The binder covers an exposed strand and a neighbouring helical patch on its target, a DUF4019 domain-containing protein from an unclassified Sphingomonas. Nothing here is measured: every structure and effect is a prediction.

Target: MRGWAMAKWAAMFGALALAGCSACEDVPLANKAIDRFHAALNAGQFDPIYAGSAKDMKETTPQPRLVALLAAVHRKLGTFRSGASVGWNDNINPAGHFITINYQAKYEHGPAAENFVYRIDDGHAVLAGYHVNADALILG

Starting 75-residue minibinder: GWRVEVEIRDHGGGRWTIILEARNSDAEPRQIPYMQIIIAFDLSDLSEDEARAYVEREAAERRRPFAELAARANQ

Folding the sequences together gives this model.
Amino acid sequence: MRGWAMAKWAAMFGALALAGCSACEDVPLANKAIDRFHAALNAGQFDPIYAGSAKDMKETTPQPRLVALLAAVHRKLGTFRSGASVGWNDNINPAGHFITINYQAKYEHGPAAENFVYRIDDGHAVLAGYHVNADALILG
Amino acid sequence: GWRVEVEIRDHGGGRWTIILEARNSDAEPRQIPYMQIIIAFDLSDLSEDEARAYVEREAAERRRPFAELAARANQ
């Protein structure tokens, strides 16, 4: 009875083990990736942000569009100073593993609400989506 | 404080979802007021009764660790 029944249960529990620790590992991974994102943004390294992004990002967003957005954020909002996650969603499914972070950022020239989507791929958070709302982007 | 809810959705065809959600209505502006885990399963190789039992056990087992994670948030 060991092989057949245990293999079936082991496969189900194996998937459970990976899923069961997702938030414990995913949130810290995403938070570190957000720190790297903001450091690259402050350094004006926009093309490297796109180059390191997931296929999900590249399939939906042309490189010039993301780079133009990041350049506008850097120019109009100035230097990123600090921020915090204000909520997250961890989605674990057969098609992919994604963590979404709602982030409240403080930039030199004002606040911004940022939304990050990271694909969790082999223990790495890879940028899959980015959105930003800030008055300074509209008014200035 | 934190309010934790767990929901199970049966999408048919052996596809199931567990949603664990925590909200903190007392969160200060710099604290996280919301977190969610969504786990999707393909259990089409099980009977409906077996799949439901599996998902219900999974949801029950995950509730407490999730609530503990929420309780430690912002500390």
């Amino acid at each position: 009875m060991r092989g057949w029944a245990m293999a079936k249960w082991a496969a189900m529990f194996g998937a459970l083990a990976l899923a069961g620790c997702s938030a414990c590992e995913d949130v810290p991974l995403a938070n570190k990736a957000i720190d790297r994102f903001h450091a690259a943004l402050n350094a004006g390294q926009f093309d490297p942000i796109y180059a390191g992004s997931a296929k999900d990002m590249k399939e939906t967003t042309p490189q010039p569009r993301l780079v133009a957005l990041l350049a506008a954020v850097h120019r109009k909002l100035g230097t990123f100073r600090s921020g915090a996650s204000v909520g997250w969603n961890d989605n674990i499914n057969p098609a992919g593993h994604f963590i979404t972070i709602n982030y409240q950022a403080k930039y030199e020239h004002g606040p911004a609400a940022e939304n990050f989507v990271y694909r969790i791929d082999d223990g790495h958070a890879v940028l899959a989506g980015y959105h930003v709302n800030a008055d300074a982007l509209i008014l200035g | 404080g934190w309010r934790v809810e767990v929901e199970i959705r049966d999408h048919g065809g052996g596809r199931w979802t567990i949603i664990l959600e925590a909200r903190n209505s007392d969160a200060e502006p710099r604290q996280i007021p919301y977190m969610q885990i969504i786990i999707a399963f393909d259990l089409s190789d099980l009977s409906e009764d077996e799949a439901r039992a599996y998902v219900e056990r999974e949801a029950a087992e995950r509730r407490r660790p999730f609530a503990e994670l929420a309780a430690r948030a912002n500390q």

The binder's third strand pairs with target residues Trp88 to Ile92. Each design below alters the working design, meaning the best so far, and is compared with it. Substituted residues belong to the binder, and their contact partners to the target.

Could arginine 62 to alanine, phenylalanine 66 to tyrosine and leucine 69 to phenylalanine together boost binding? In the binder's helix, Arg62 grazes Leu16, Phe66 has no lasting partner and Leu69 rests on Trp88. No, predicted binding falls sharply. No reliable pose emerges, and no single substitution can be blamed.

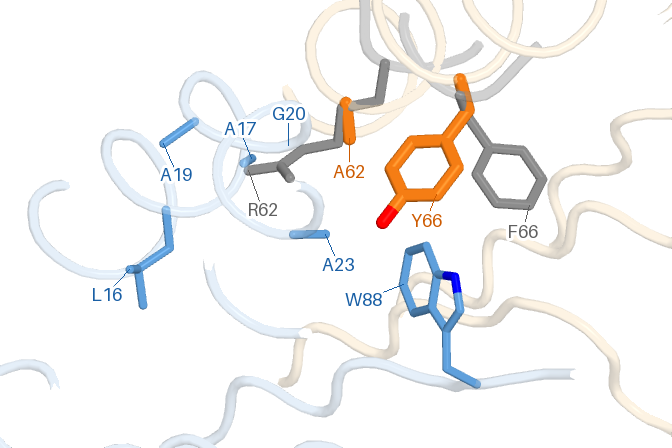
Arg62 to alanine and Phe66 to tyrosine near target Leu16, Ala19 and Trp88, with old side chains gray, new ones orange and target residues blue. These views use one predicted model apiece and draw its polar contacts as dashes; the text follows the consensus of the predictions, so the two can differ.

Does glutamate 61 to valine, at a helix position without a stable contact, leave binding intact? Yes, predicted binding is essentially untouched. Valine finds no partner either, so this position probably contributes little.

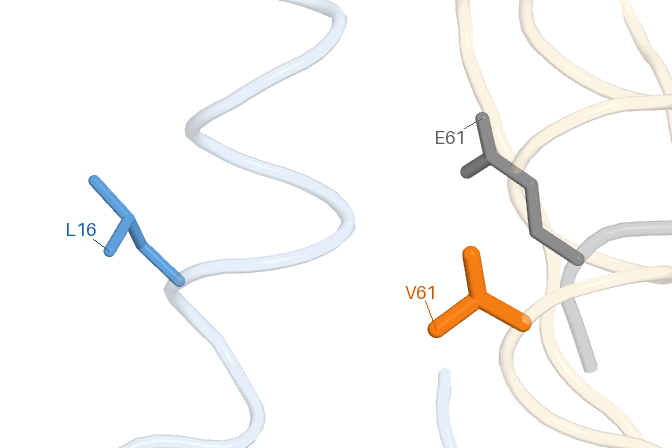
Glu61 to valine, with target Leu16.

Is binding preserved with isoleucine 37 to arginine? This strand residue nestles against Ala23 and Trp88. No, predicted binding is reduced. The pose becomes uncertain, probably because a long, charged side chain fits poorly between nonpolar partners.

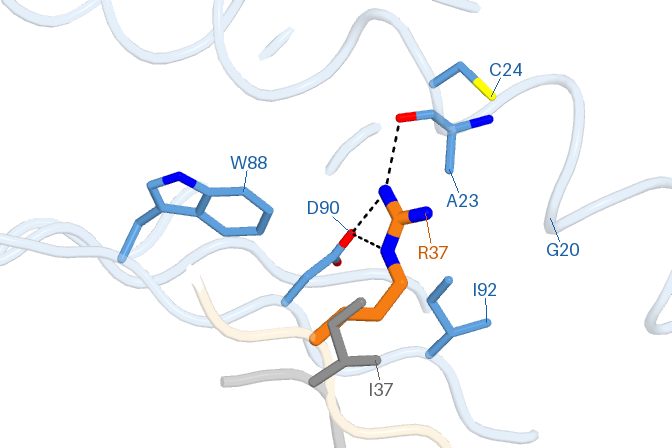
Ile37 to arginine, with target Ala23, Trp88 and Ile92.

Does arginine 30 to glycine bind better or worse? This loop arginine lies near Lys106, another positive charge. Better: predicted binding improves, and this becomes the working design. Glycine only brushes Ala84 and Ser85, so the gain likely comes from relieving repulsion.

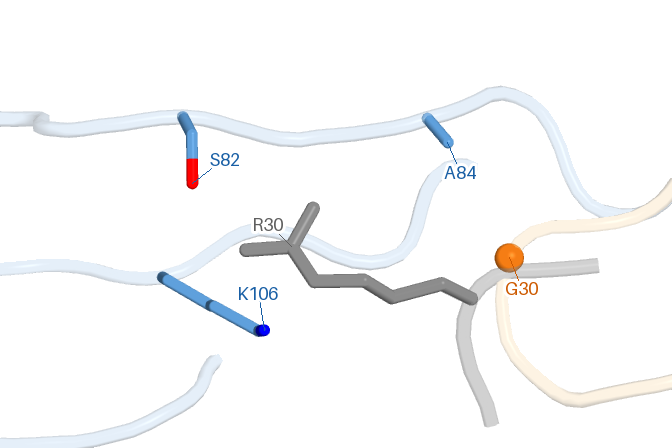
Arg30 to glycine, with target Ala84 and Lys106.

Could methionine 35 to glutamate, glutamate 50 to lysine and leucine 69 to tyrosine strengthen binding? Met35 on the strand and Leu69 lie against Trp88, while Glu50 in the helix forms a salt bridge with Arg2. No, they likely reduce it. Glu35 and Tyr69 still meet Trp88, and Tyr69 reaches Ala23 and Cys24. However, the salt bridge disappears, the binder shifts, and its loop leaves Ser85 and Val86. Both the charge reversal and the charge beside Trp88 could be costly.

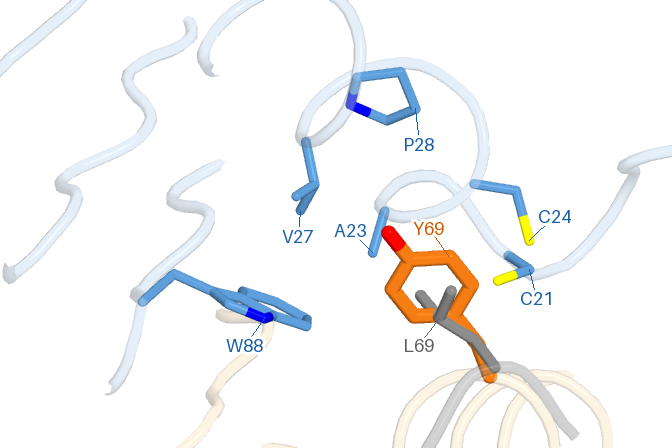
Leu69 to tyrosine, with target Ala23, Cys24 and Trp88.

Does glutamine 36 to leucine leave binding intact? This strand residue pairs through its backbone with Trp88 and Asp90, and also hydrogen-bonds to Asn89. No, it severely impairs predicted binding. No dependable pose remains. Leucine's side chain cannot hydrogen-bond, which suggests that Asn89 needs a polar partner.

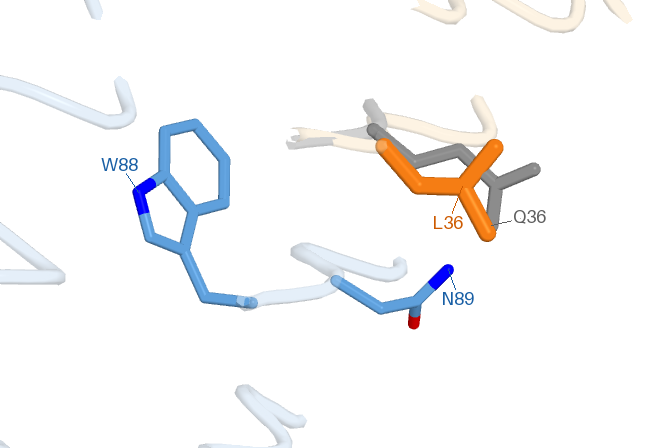
Gln36 to leucine, laid onto the earlier pose, with target Trp88 and Asn89.

Is binding preserved with proline 65 to arginine, where the helix skims Gly20? No, predicted binding weakens. Arginine hydrogen-bonds to the Gly20 backbone, but the binder moves, perhaps to accommodate the extra bulk. A new bond need not be a net gain.

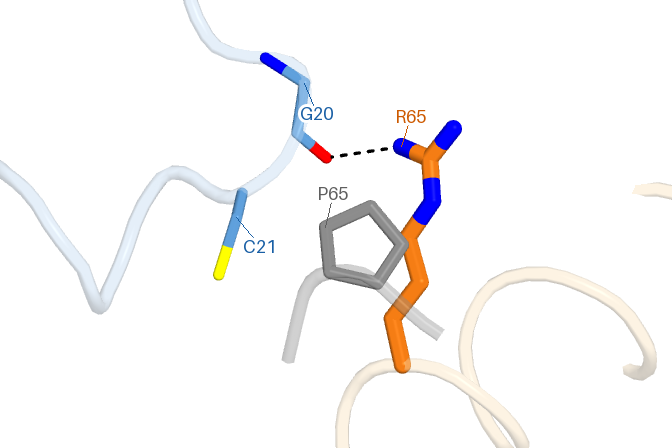
Pro65 to arginine, with target Gly20 and Cys21.

Does arginine 62 to isoleucine bind better or worse? Here the arginine lightly touches Ala19. Neither: predicted binding is about the same. Isoleucine settles against Ala19 in a shifted pose, so the positive charge appears dispensable.

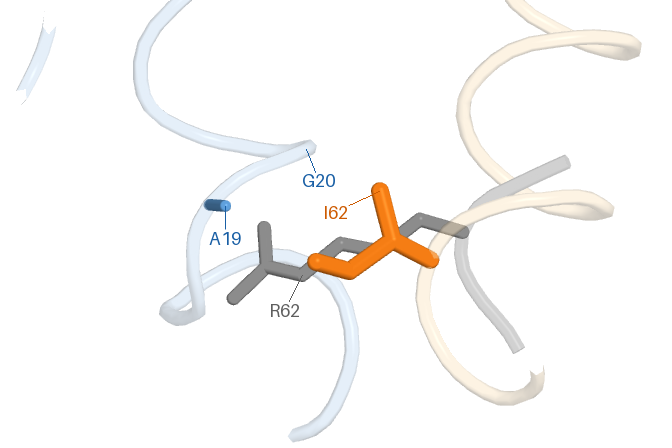
Arg62 to isoleucine, with target Ala19 and Gly20.

Could isoleucine 38 to glutamine, aspartate 42 to proline and alanine 67 to valine boost binding? Ile38 rests on Asn91 and makes backbone bonds with Asp90 and Ile92. Asp42, ending the strand, and Ala67, in the helix, lack regular partners. Yes, binding likely improves, and all three are carried forward. Gln38 keeps the old contacts, Val67 makes none, and Pro42 tucks against Trp9, Phe13 and Pro94. The pose shifts, bringing binder Tyr54 onto Met6. The new nonpolar packing may explain the gain, though no substitution is isolated.

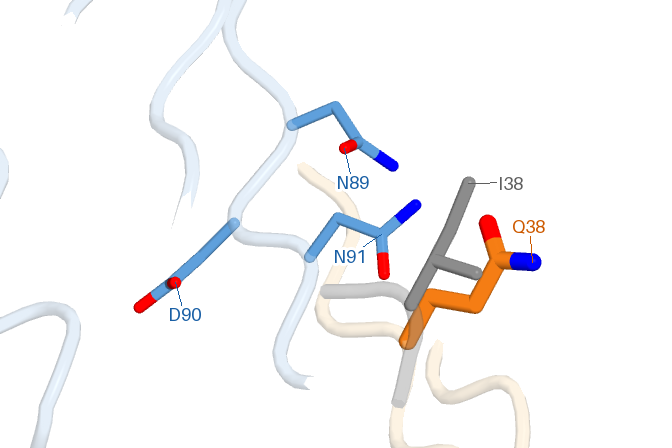
Ile38 to glutamine, with target Asn89, Asp90 and Asn91.

Do phenylalanine 41 to leucine and proline 42 back to aspartate leave binding intact? Phe41 on the strand leans on Phe13, and Pro42 on Trp9, Phe13 and Pro94. No, they impair predicted binding. Leu41 still meets Phe13, but Asp42 only grazes it, and the binder loses contacts with Asn91, Met6 and Arg2. This aromatic patch plausibly prefers nonpolar rings, although the two effects cannot be separated.

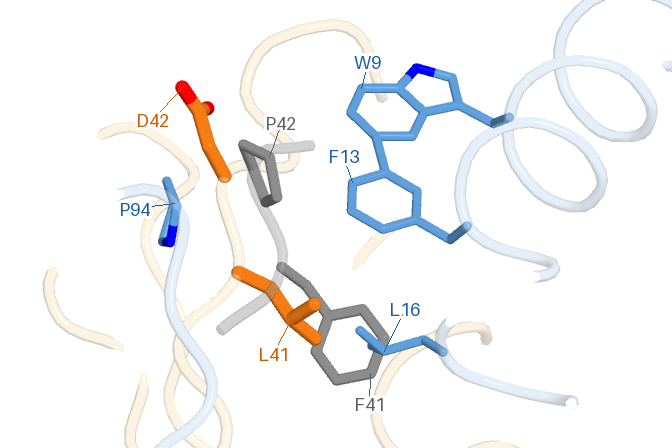
Pro42 to aspartate and Phe41 to leucine, with target Trp9, Phe13 and Pro94.

Is binding preserved with leucine 43 to tyrosine and arginine 72 to glutamate? Leu43, in a loop, sits against Trp9, and Arg72, in the helix, brushes Cys24. No, predicted binding is reduced. Neither replacement holds a contact, while binder Pro42 leaves Trp9 and Ile32 leaves Ser85. Uncovering Trp9 may be part of the cost.

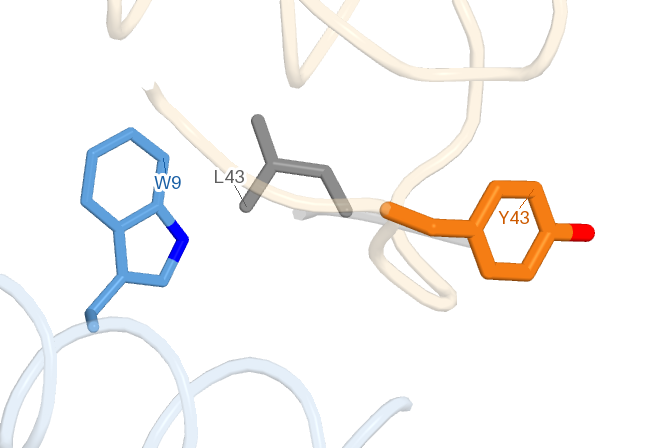
Leu43 to tyrosine, with target Trp9.

Does arginine 62 to threonine bind better or worse? The arginine now just reaches Ala17. Much worse: predicted binding drops steeply. Threonine finds no partner, and binder Ile32 slips off Ser85, although Gln36 gains packing on Asn89. These small changes do not explain so large a loss, given that isoleucine was tolerated in an earlier design.

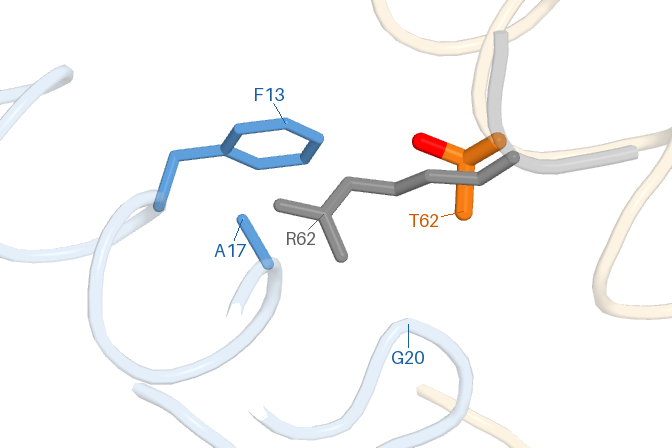
Arg62 to threonine, with target Phe13, Ala17 and Gly20.

Could aspartate 45 to glutamate boost binding? This loop aspartate lies against Trp9 and hydrogen-bonds to it. No, binding likely stays level. Glutamate loses both contacts while binder Gln36 gains packing on Asn89, so the lost bond seems either minor or compensated.

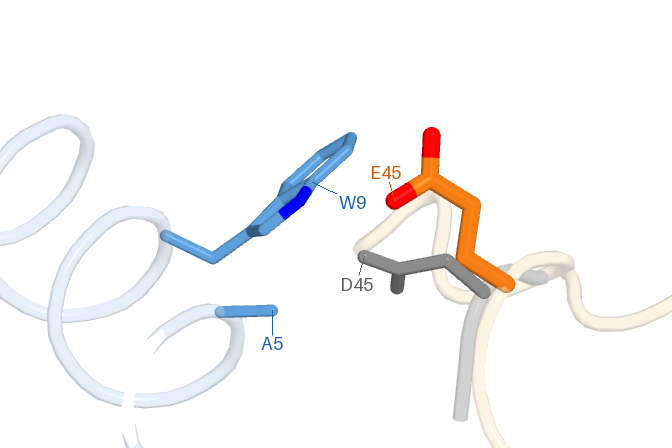
Asp45 to glutamate, with target Ala5 and Trp9.

Do phenylalanine 41 to leucine and arginine 62 to leucine leave binding intact? Phe41 rests on Phe13, and Arg62 skims Ala17. No, they impair predicted binding. Leu41 keeps Phe13, Leu62 and binder Ile39 reach Leu16, and Gln36 settles on Asn89, but contacts with Ser85 and Asn91 vanish. Both designs containing Leu41 fare worse, hinting that Phe13 prefers an aromatic partner, though neither tests it alone.

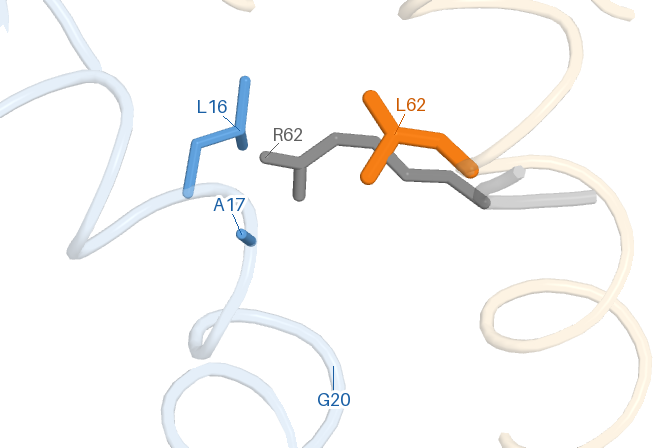
Arg62 to leucine, with target Leu16, Ala17 and Gly20.

Is binding preserved with proline 33 to serine and tyrosine 34 to phenylalanine? Pro33, in the loop before the strand, lies on Val86, and Tyr34 makes a backbone bond with Trp88. Yes, predicted binding is preserved and greatly improved, and both join the working design. Phe34 keeps its bond and Ser33 adds a backbone bond with Val86. Binder Ile32 moves from Ser85 to Val86, and Gln36 packs against Asn89. Serine has the backbone NH that proline lacks, which probably extends the strand pairing, though Phe34 may also contribute.

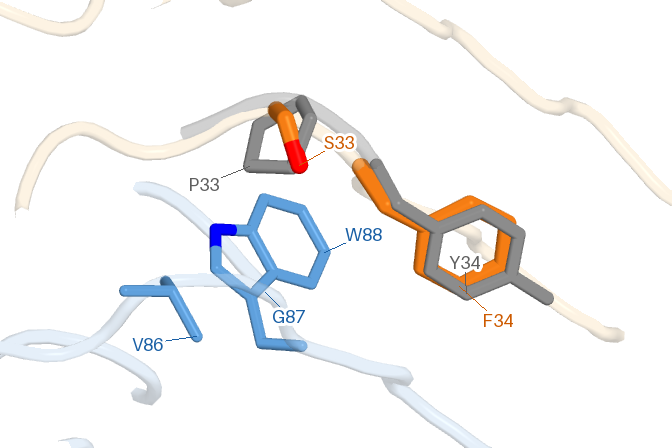
Tyr34 to phenylalanine and Pro33 to serine, with target Val86, Gly87 and Trp88.

Does phenylalanine 34 to tryptophan with glutamine 38 to tyrosine bind better or worse? Phe34 pairs with Trp88, while Gln38 pairs with Asp90 and Ile92 and touches Asn91. Neither: predicted binding is about the same, so the working design stays. Those contacts persist, and Trp34 spreads over Gly87, Trp88, Asn89 and Asn102. Both positions may therefore act mainly through their backbones.

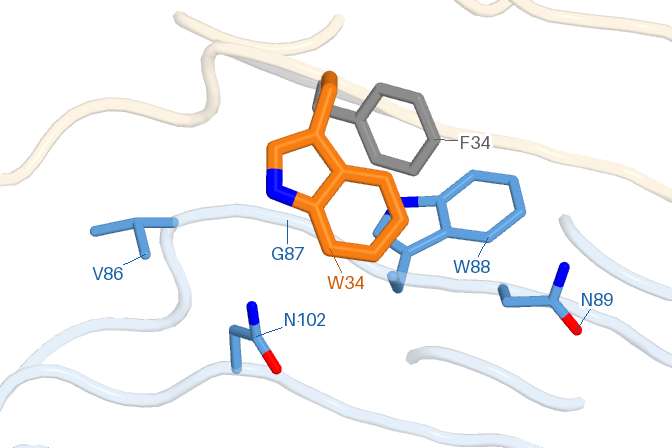
Phe34 to tryptophan, with target Gly87, Trp88, Asn89 and Asn102.

The best design overall carries Gly30, Ser33, Phe34, Gln38, Pro42 and Val67. It is predicted to bind far better than the start, with a confidently modelled interface.

Final sequence: GWRVEVEIRDHGGGRWTIILEARNSDAEPGQISFMQIQIAFPLSDLSEDEARAYVEREAAERRRPFVELAARANQ

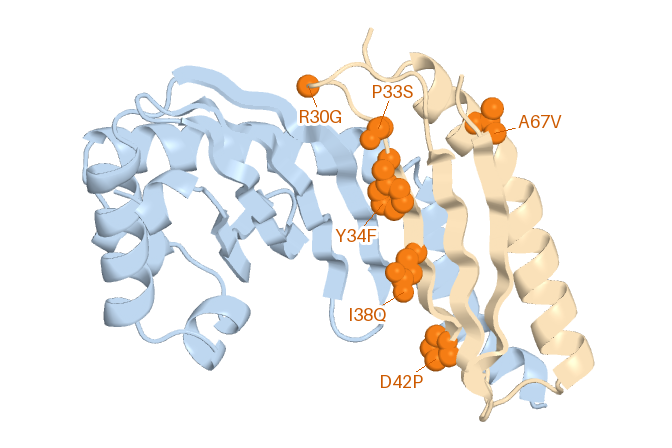
The final complex, with the target pale blue, the binder pale orange and side chains that differ from the start as orange spheres.

For this target, the predictions favor a binder strand whose positions 33, 34, 36, 38 and 40 make backbone bonds from target Val86 to Ile92. They favor a free backbone NH at 33 and glutamine at 36 for target Asn89, while allowing some variety at 34 and 38. The preferred packing is nonpolar: binder Met35, Ile37 and Leu69 around target Trp88, Ile32 on Val86, Ile39 on Ile92, and Phe41, Pro42, Leu43 and Leu46 toward Met6, Trp9 and Phe13, though much of this evidence comes from combined substitutions. They disfavor positive charge near target Lys106 and, on the binder, leucine at 36, arginine at 37 or 65, and threonine at 62.